Biochemist: A tyrosine near the target's C-terminus stands out at this site, with both antibody chains gathered around it. The target is a PAAR domain-containing protein from Betaproteobacteria, and the binder is an antibody Fv.

Target sequence: MAQRPVIRKGDTTSHGGVVVTGDETVVIFGQPMARVGDQVTCPRCNGTHVIVEGIETTGSDRKTALEGMKTSCGATLIASQRFYQLG

Starting design: VH: QVQLVQSGAEVKKPGASVKVSCKASGYTFIKAAINWVRQATGQGLEWMGGMLIRHEVTGYAQKFQGRVTMTTNTAISTAYMELSSLRSEDTAVYYCVRATRVRVGGKVRYWYDPWGQGTLVTVSS VL: QSVLTQPPSASGTPGQRVTISCSGSSSNIGSNGVSWYQQLPGTAPKLLIYSDDQRPSGVPDRFSGSKSGTSASLAIGGLQSEDEADYYCAANEDGSGLLWVFGGGTRLTVL

Here is the predicted structure of the unmutated complex.
């Protein structure tokens, strides 16, 4: 499986939105790692949106969000760091 | 008692690959990160990379990016480090190390405990 | 070219006190603290001091650590011949438990 950067709180979307929540117990370069169900803003698609796509891991109870994965409004997630990856 | 037990010494030719194993015992394997650190003879310690086991997230030092792969088999509490395209400069002792995590005064702190016993990898023509 | 700066060598006579410095940055020692490792010849490094100034069980109290801002110090009081070893400081760079930086090591000689 090709590795992809993990998404964090503060990362953006293809619609110009921002990831606004994450797992406070897993901090990567100072920002919580994002998971399915984490909240995302969207300037194009009014209302509340969440991350809906992720990858299941051995020990996590919520799927980890990676670059290119989708939000509920169809936006794609854009990583701001490329060092920490999954896959 | 917490232990990390590594596979035995290896002799390799340039261009080959090596895969070192690290079997953990005495703690819940997925709760801690495993890091890999190497040391050439008479030299200092060099961080190669590591994995957050629970989340399967890896980070590799830039020097090794593209040549190193770190994996696990959680069913047998074992971490692996594979280094490809070996050169004579890769001759070193390779350590797996647990990054122990604790909360001290509201802050999270990490340190290396325990270290594996080390695996000597010799790359010679 | 270690990220953390240590003197390459230190020396003392039995019974004396020796200190080993370690200089880092706000992103490593400053934010995430420091740990110290003793490496006897031919062996794996061993945890000596964790979380700046804490001794694990089994480490003699003549070993102590301190941190001020982005700098740290290991002190060895009552120096003994078995203290002759390499000493490394280490820190986590980003608080994740990955991305570690080391000092270049200090070789301690007991004269």
């Amino acid at each position: 499986m090709a590795q992809r950067p993990v998404i964090r709180k503060g990362d953006t979307t293809s619609h110009g939105g921002v990831v606004v929540t994450g797992d406070e117990t897993v901090v990567i370069f100072g920002q919580p790692m994002a998971r399915v169900g984490d909240q995302v803003t969207c300037p194009r698609c009014n209302g509340t949106h969440v991350i809906v796509e992720g990858i299941e891991t051995t020990g996590s109870d919520r799927k980890t969000a990676l670059e290119g994965m989708k939000t509920s409004c169809g936006a794609t997630l854009i990583a701001s760091q490329r060092f920490y990856q999954l896959g | 008692q917490v232990q990390l037990v590594q596979s035995g010494a290896e002799v390799k030719k340039p261009g080959a690959s090596v895969k070192v194993s690290c079997k953990a015992s005495g703690y819940t394997f997925i709760k801690a990160a495993i890091n890999w650190v190497r040391q050439a003879t008479g030299q200092g310690l060099e961080w190669m990379g590591g994995m957050l086991i629970r989340h399967e997230v890896t980070g590799y030092a830039q020097k090794f990016q593209g040549r190193v792969t770190m994996t696990t088999n959680t069913a047998i509490s074992t971490a692996y480090m594979e280094l490809s395209s070996l050169r004579s400069e890769d001759t070193a002792v390779y350590y797996c190390v647990r990054a122990t995590r604790v909360r001290v005064g509201g802050k999270v702190r990490y340190w290396y405990d325990p270290w594996g016993q080390g695996t000597l990898v010799t790359v010679s023509s | 070219q270690s990220v953390l700066t240590q003197p390459p060598s230190a020396s003392g006579t039995p019974g004396q006190r020796v200190t080993i410095s370690c200089s880092g940055s706000s992103s490593n020692i400053g934010s995430n603290g420091v740990s110290w490792y003793q490496q006897l010849p031919g062996t794996a490094p061993k945890l000596l001091i964790y979380s700046d100034d804490q001794r694990p069980s089994g480490v003699p109290d003549r070993f102590s650590g301190s941190k001020s801002g982005t700098s740290a110090s290991l002190a060895i009081g009552g120096l003994q011949s078995e203290d002759e070893a390499d000493y490394y400081c280490a820190a986590n760079e980003d608080g994740s438990g990955l991305l570690w930086v080391f000092g270049g090591g200090t070789r301690l000689t007991v004269l």

How do they meet?

Structural biologist: Every structure and outcome here comes from computation, and none from experiment. That tyrosine, Tyr84, belongs to a patch of loops that includes Val6, Val26, Phe29, Met33 and Phe83, contacted mainly by heavy CDR-H2 and light CDR-L3. Numbering is sequential along each chain. Antibody residues are marked heavy or light, and unmarked ones are the target's. Each step edits the template, the best design so far.

Biochemist: The first edit is light p.Trp100Leu, at a CDR-L3 position with no lasting target contact. What happens?

Structural biologist: Predicted affinity rises, and this becomes the template. The leucine makes no lasting contact either, but heavy Arg101 now meets Thr25, and light Asp94 hydrogen-bonds to the Phe29 backbone. Removing bulk may let the neighbouring loops settle.

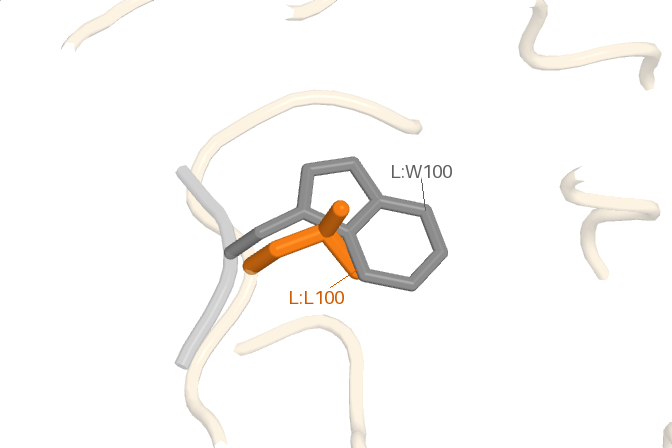
Light p.Trp100Leu, with the old side chain gray and the new one orange; target residues, blue in these close-ups, are too distant to appear. Dashes in these pictures mark polar contacts in a single prediction; the text follows the consensus of the predictions, so the two can differ.

Biochemist: Next come heavy p.His55Tyr and light p.Gly95Asn. The histidine lies against Val26 and Met33, while the glycine grazes Val27.

Structural biologist: The pair is predicted to strengthen binding and is carried forward. The tyrosine covers Val26, Met33 and Ser60, and the asparagine still only grazes Val27. Light Ser96 gains packing with Tyr84, while heavy Thr74 leaves Thr58. A larger ring plausibly suits this hydrophobic patch, though neither edit is tested alone.

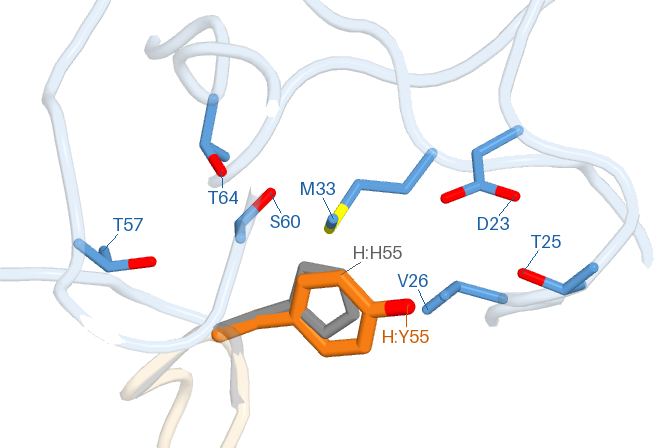
Heavy p.His55Tyr beside Val26, Met33 and Ser60.

Biochemist: What about heavy p.Glu56Gly with light p.Leu98Phe? The glutamate rests on Thr57, the leucine on Tyr84.

Structural biologist: Predicted affinity falls sharply, so the template stays. The complex cannot be placed reliably, leaving no contacts to interpret. Glycine might loosen CDR-H2, or phenylalanine might crowd Tyr84.

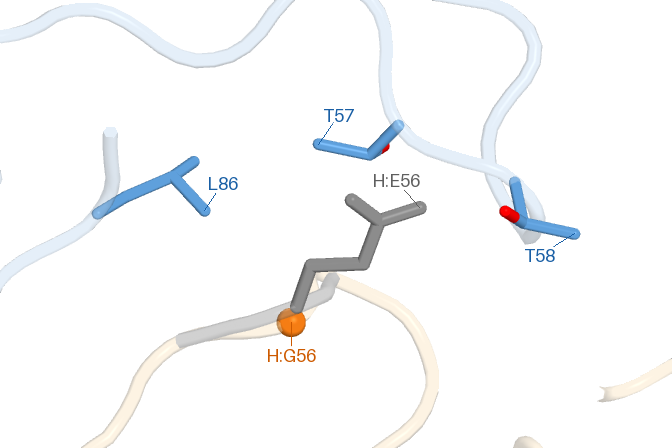
Heavy p.Glu56Gly near Thr57, Thr58 and Leu86.

Biochemist: Take heavy p.Arg54Lys and heavy p.Val57Pro. The arginine hydrogen-bonds with Thr57 and Gly59, and the valine touches Val6 and Tyr84.

Structural biologist: These are predicted to weaken binding and are dropped. Lysine forms a salt bridge with Asp23, and proline adds Ile28 and Met33 to the valine's contacts. However, the bonds from position 54 to Thr57 and Gly59 disappear, as do those from heavy Thr58 to Gln3 and light Asp94 to Phe29. The loops seem to shift at a cost the new contacts cannot repay.

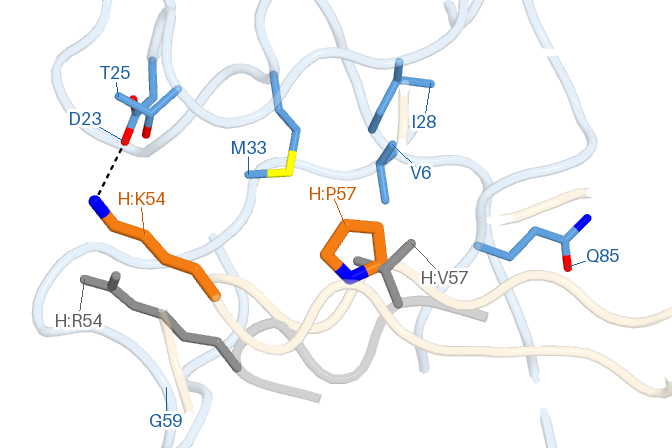
Heavy p.Val57Pro and p.Arg54Lys among Val6, Asp23, Ile28, Met33 and Gly59.

Biochemist: Now heavy p.Leu52Tyr, heavy p.Thr58Asn and light p.Leu99Trp. Heavy Leu52 brushes Val26, heavy Thr58 bonds with Gln3 and the Gln85 backbone, and light Leu99 sits against Phe29 and Phe83.

Structural biologist: Predicted affinity is lower, and the template stands. The tyrosine reaches Val26, Ile28 and Tyr84 and bonds to the Val27 backbone, while asparagine preserves the threonine's bonds. Tryptophan loses both phenylalanines and only skims Tyr84. That lost hydrophobic packing is a possible cause, though the edits are not separated.

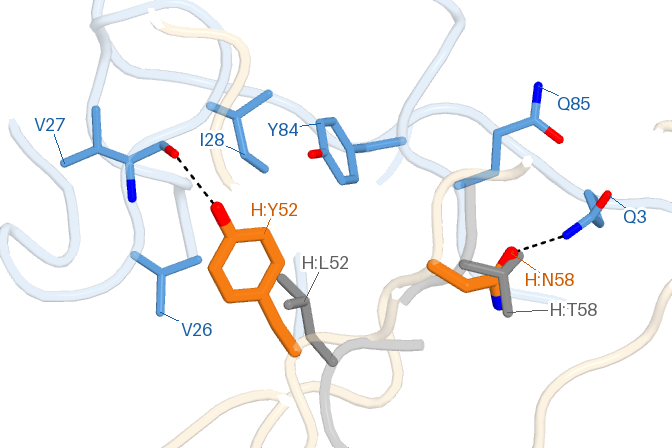
Heavy p.Thr58Asn and p.Leu52Tyr with Gln3, Val26, Ile28, Tyr84 and Gln85.

Biochemist: Suppose we combine heavy p.Arg54Thr, heavy p.Thr58Ser and light p.Asp94Tyr. The heavy residues hold Thr57, Gly59, Gln3 and Gln85, and the aspartate hydrogen-bonds to Tyr84 and the Phe29 backbone.

Structural biologist: That is predicted to impair binding severely, so it is discarded. No dependable binding arrangement emerges. Altering hydrogen-bonding residues in both chains at once may leave too little to orient the antibody.

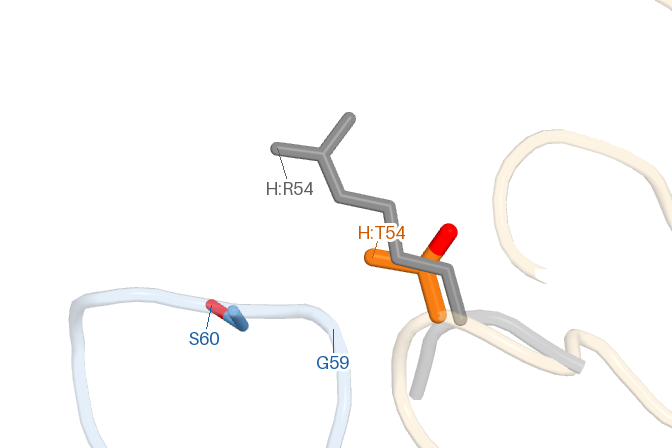
Heavy p.Arg54Thr near Gly59 and Ser60.

Biochemist: And heavy p.Arg54Asp with light p.Asp94Ser, replacing that same arginine at Gly59 and aspartate at Phe29 and Tyr84?

Structural biologist: Predicted affinity falls a long way, and the template is unchanged. Heavy Asp54 keeps backbone bonds to Thr57 and Gly59, while light Ser94 keeps Tyr84 but loses the bond to Phe29. That loss may matter, as may putting a negative charge near Asp23.

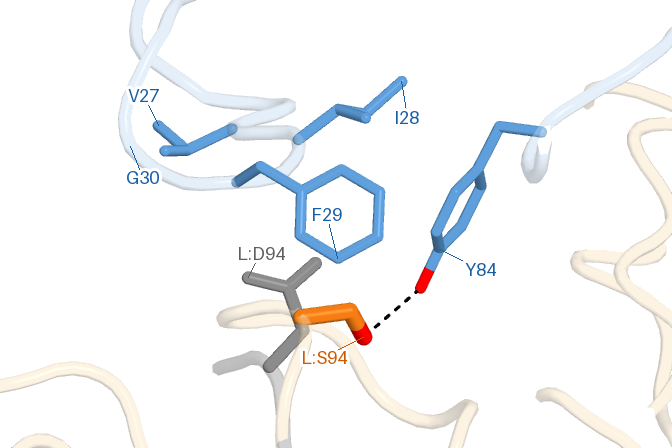
Light p.Asp94Ser beside Ile28, Phe29 and Tyr84.

Biochemist: The next step has heavy p.Ile30Thr, heavy p.Tyr55Phe and light p.Val34Ala. The isoleucine touches Gly59, the tyrosine covers Val26, Met33 and Ser60, and the valine has no stable target contact.

Structural biologist: Together they are predicted to improve binding, giving a new template. All three positions keep their contact patterns, but heavy Arg54 gains a salt bridge with Asp23 and a hydrogen bond to Thr25. Removing the neighbouring hydroxyl may give the arginine room, although the credit belongs to the set.

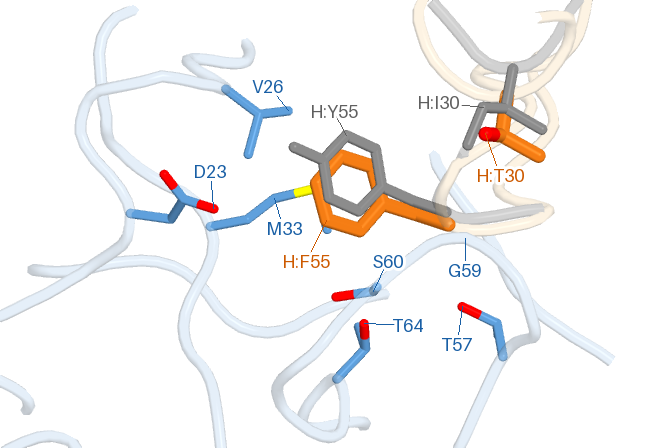
Heavy p.Tyr55Phe and p.Ile30Thr with Asp23, Val26, Met33, Gly59 and Ser60.

Biochemist: How about heavy p.Glu56Ser and light p.Ser96Ile? The glutamate lies along Thr57, and the serine both touches and hydrogen-bonds to Tyr84.

Structural biologist: Predicted affinity is much lower, so neither is kept. Heavy Ser56 leaves Thr57 and only brushes Gln85 and Leu86. Light Ile96 contacts Ile28 and Tyr84, but its side chain cannot hydrogen-bond. Heavy Arg54 also lets go of Asp23 and Thr25. The extra hydrophobic contact apparently cannot make up for these losses.

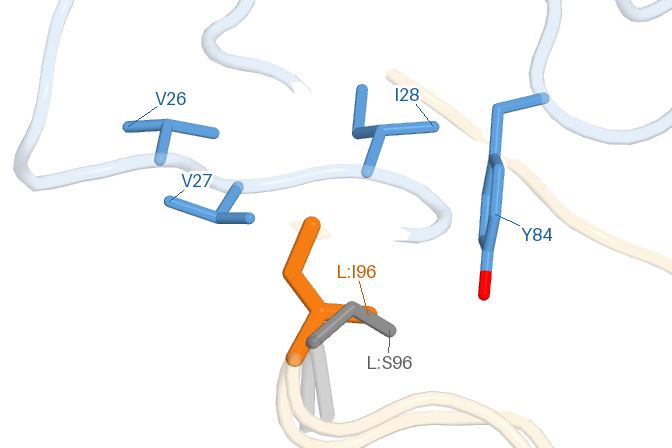
Light p.Ser96Ile beside Ile28 and Tyr84.

Biochemist: Consider heavy p.Arg54Asn, heavy p.Val57Lys and light p.Asp94Ile. The arginine pairs with Asp23, the valine nestles among Val6, Met33 and Tyr84, and the aspartate contacts Ile28, Phe29 and Tyr84.

Structural biologist: They are predicted to weaken binding greatly, and we keep the template. The antibody's position is too uncertain to assign contacts. Chemically, the set removes polar anchors and puts a charge into a hydrophobic hollow, and either could be costly.

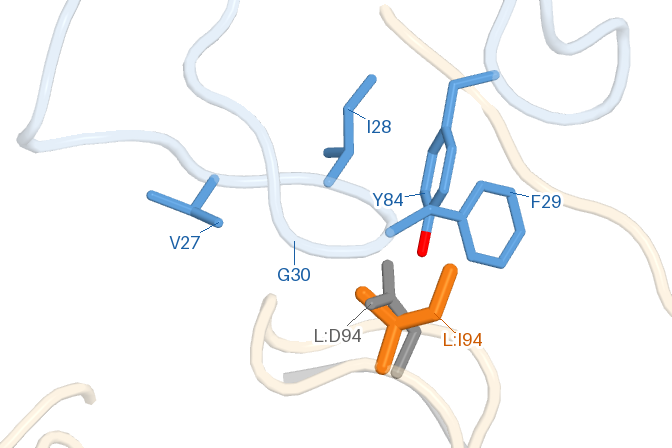
Light p.Asp94Ile near Ile28, Phe29 and Tyr84, with the variant laid onto the template's pose.

Biochemist: What of heavy p.Phe55Trp, light p.Asn95Tyr and light p.Leu99Trp? The old residues respectively cover Val26, Met33 and Ser60, graze Val27, and lean on Phe29 and Phe83.

Structural biologist: Predicted affinity falls steeply, and the set is rejected. Heavy Trp55 loses Ser60, light Trp99 loses Phe83, and light Tyr95 gains nothing. Heavy Arg54 gives up Asp23 and Thr25. The larger rings may not fit, and both variants with light Trp99 lose Phe83.

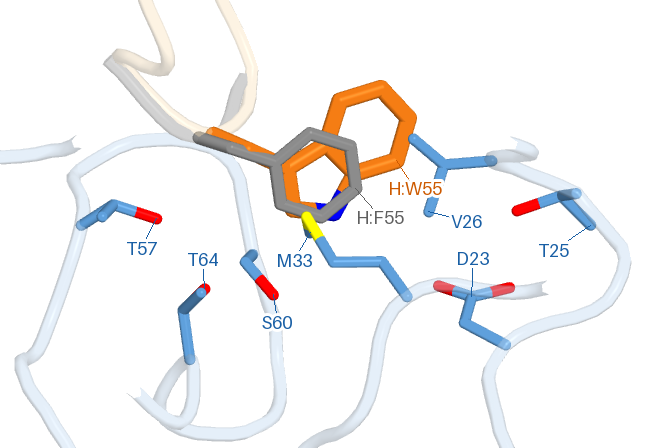
Heavy p.Phe55Trp with Asp23, Val26, Met33 and Ser60.

Biochemist: Then heavy p.Glu56Ile and heavy p.Val57Gln, where the glutamate meets Thr57 and the valine meets Val6, Met33 and Tyr84.

Structural biologist: Predicted affinity is far lower, leaving the template in place. No trustworthy complex is modelled. Glutamine would bring a polar amide into hydrophobic surroundings, but the isoleucine could also contribute.

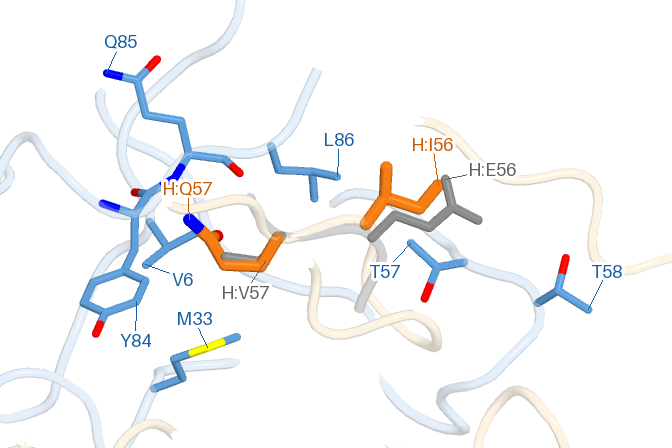
Heavy p.Val57Gln and p.Glu56Ile near Val6, Met33, Thr57 and Tyr84, with the variant laid onto the template's pose.

Biochemist: Another step brings heavy p.Arg54Tyr, light p.Asp94Trp and light p.Ser96Phe. The arginine bonds with Asp23, Thr25 and Thr57, and both light residues bond with Tyr84.

Structural biologist: This is predicted to impair binding heavily and is set aside. The docking is unresolved. My inference is that bulky aromatics cannot reproduce the charge pairing and hydrogen-bond geometry of the residues they replace.

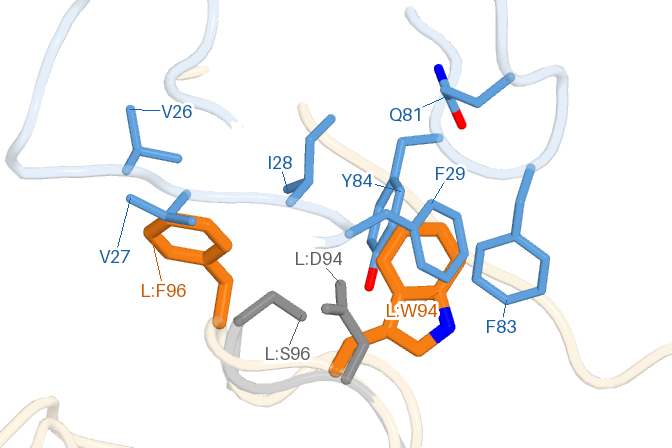
Light p.Asp94Trp and p.Ser96Phe near Ile28, Phe29 and Tyr84, with the variant laid onto the template's pose.

Biochemist: What if heavy p.Arg54Tyr comes with heavy p.Phe55Ile and light p.Asp94Arg? That changes the partners of Asp23, of Val26 and Met33, and of Phe29 and Tyr84.

Structural biologist: Predicted affinity falls drastically, so the template holds. Again the antibody has no reliable placement. Arginine's side chain cannot accept hydrogen bonds as aspartate's does, but the lost salt bridge or ring at position 55 could matter as much.

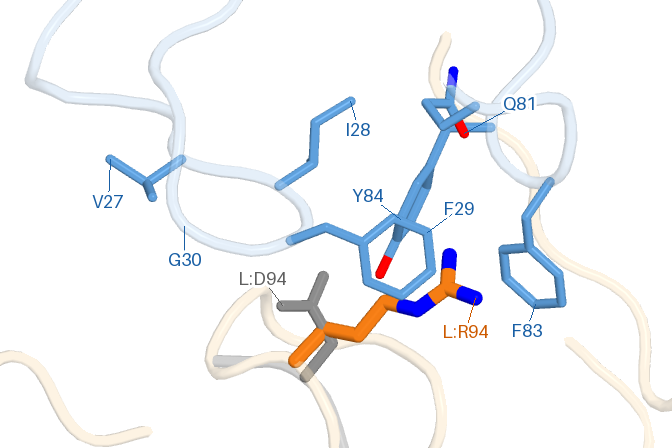
Light p.Asp94Arg near Phe29, Phe83 and Tyr84, with the variant laid onto the template's pose.

Biochemist: Now heavy p.Leu52Thr alone. The leucine makes only glancing contact with Val26 and Ile28.

Structural biologist: It is predicted to weaken binding substantially and is not retained. Threonine has no persistent target contact, and light Asp94 loses Ile28. These small changes hardly explain so large an effect. The leucine may help support the surrounding loops.

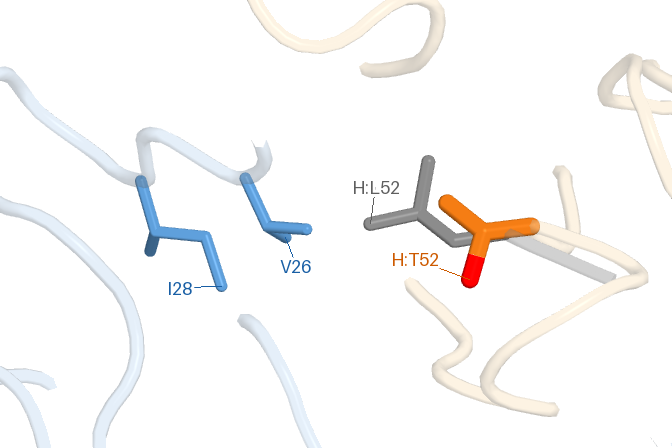
Heavy p.Leu52Thr beside Val26 and Ile28.

Biochemist: And heavy p.Phe55Val, heavy p.Glu56Ser and light p.Asp94Glu? The ring spans Val26, Met33 and Ser60, the glutamate touches Thr57, and the aspartate meets Ile28, Phe29 and Tyr84.

Structural biologist: Predicted affinity is markedly lower, and the template remains. Valine loses Ser60, as does heavy Arg54, and serine only skims Thr57, Gln85 and Leu86. Light Glu94 preserves the hydrogen bonds but loses Ile28. Thinner packing across the site is a likely explanation.

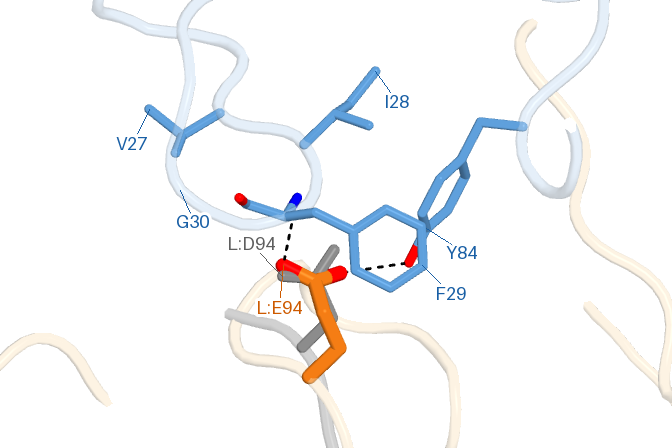
Light p.Asp94Glu beside Ile28, Phe29 and Tyr84.

Biochemist: What does heavy p.Val57Leu do by itself, given the valine's place among Val6, Met33 and Tyr84?

Structural biologist: Predicted affinity falls by a large margin, so valine stays. Leucine keeps Val6 and Tyr84 but trades Met33 for Gln85. Heavy Glu56 gains a bond to the Thr58 backbone, while heavy Arg54 loses Thr25 and Ser60. The hollow seems to select for shape as well as hydrophobicity, with the longer side chain nudging the loop.

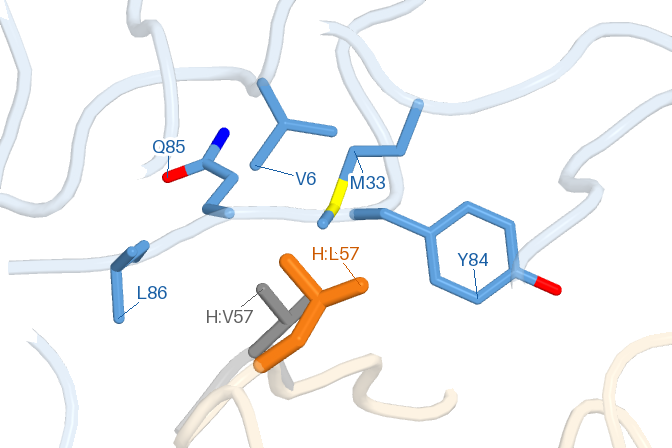
Heavy p.Val57Leu among Val6, Met33, Tyr84 and Gln85.

Biochemist: Which design comes out best overall?

Structural biologist: The template from the eighth step, carrying heavy p.Ile30Thr and p.His55Phe with light p.Val34Ala, p.Gly95Asn and p.Trp100Leu. Its predicted affinity is much higher than the starting design's, and its interface is modelled with confidence.

Final design: VH: QVQLVQSGAEVKKPGASVKVSCKASGYTFTKAAINWVRQATGQGLEWMGGMLIRFEVTGYAQKFQGRVTMTTNTAISTAYMELSSLRSEDTAVYYCVRATRVRVGGKVRYWYDPWGQGTLVTVSS VL: QSVLTQPPSASGTPGQRVTISCSGSSSNIGSNGASWYQQLPGTAPKLLIYSDDQRPSGVPDRFSGSKSGTSASLAIGGLQSEDEADYYCAANEDNSGLLLVFGGGTRLTVL

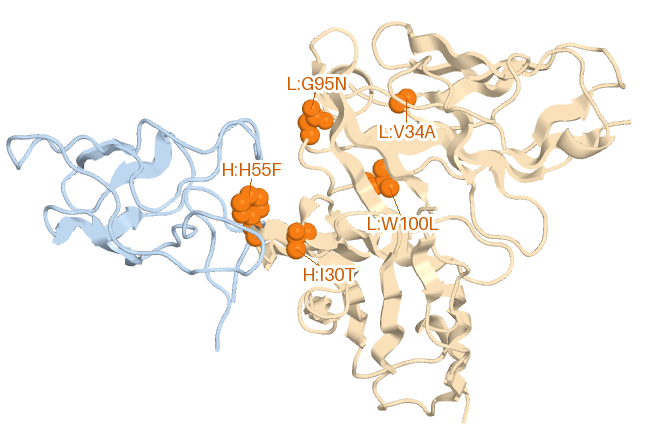
The final complex, with the target pale blue, the binder pale orange and side chains that differ from the start as orange spheres.

Biochemist: So what does this target want from a binder?

Structural biologist: The predictions favor a closely fitted CDR-H2: heavy Arg54 reaching Asp23 and Thr25, heavy Phe55 over Val26 and Met33, and compact heavy Val57 among Val6, Met33 and Tyr84. Alongside them, heavy Glu56 rests on Thr57, heavy Thr58 bonds to Gln3 and Gln85, and heavy Leu52 matters despite its faint contacts.

In CDR-L3, they favor small hydrogen-bonding side chains at light Asp94 and Ser96 around Tyr84, with light Leu98 against that ring and light Leu99 against Phe29 and Phe83, which heavy Trp47 also touches. Leucine is preferred to tryptophan at light position 100.

They argue against swapping polar anchors for bulky rings, putting longer or polar side chains at heavy position 57, and shrinking heavy Leu52 to threonine. The evidence is clearest for heavy positions 52 and 57 and light position 100, since the other preferences come from combined edits or modelled contacts.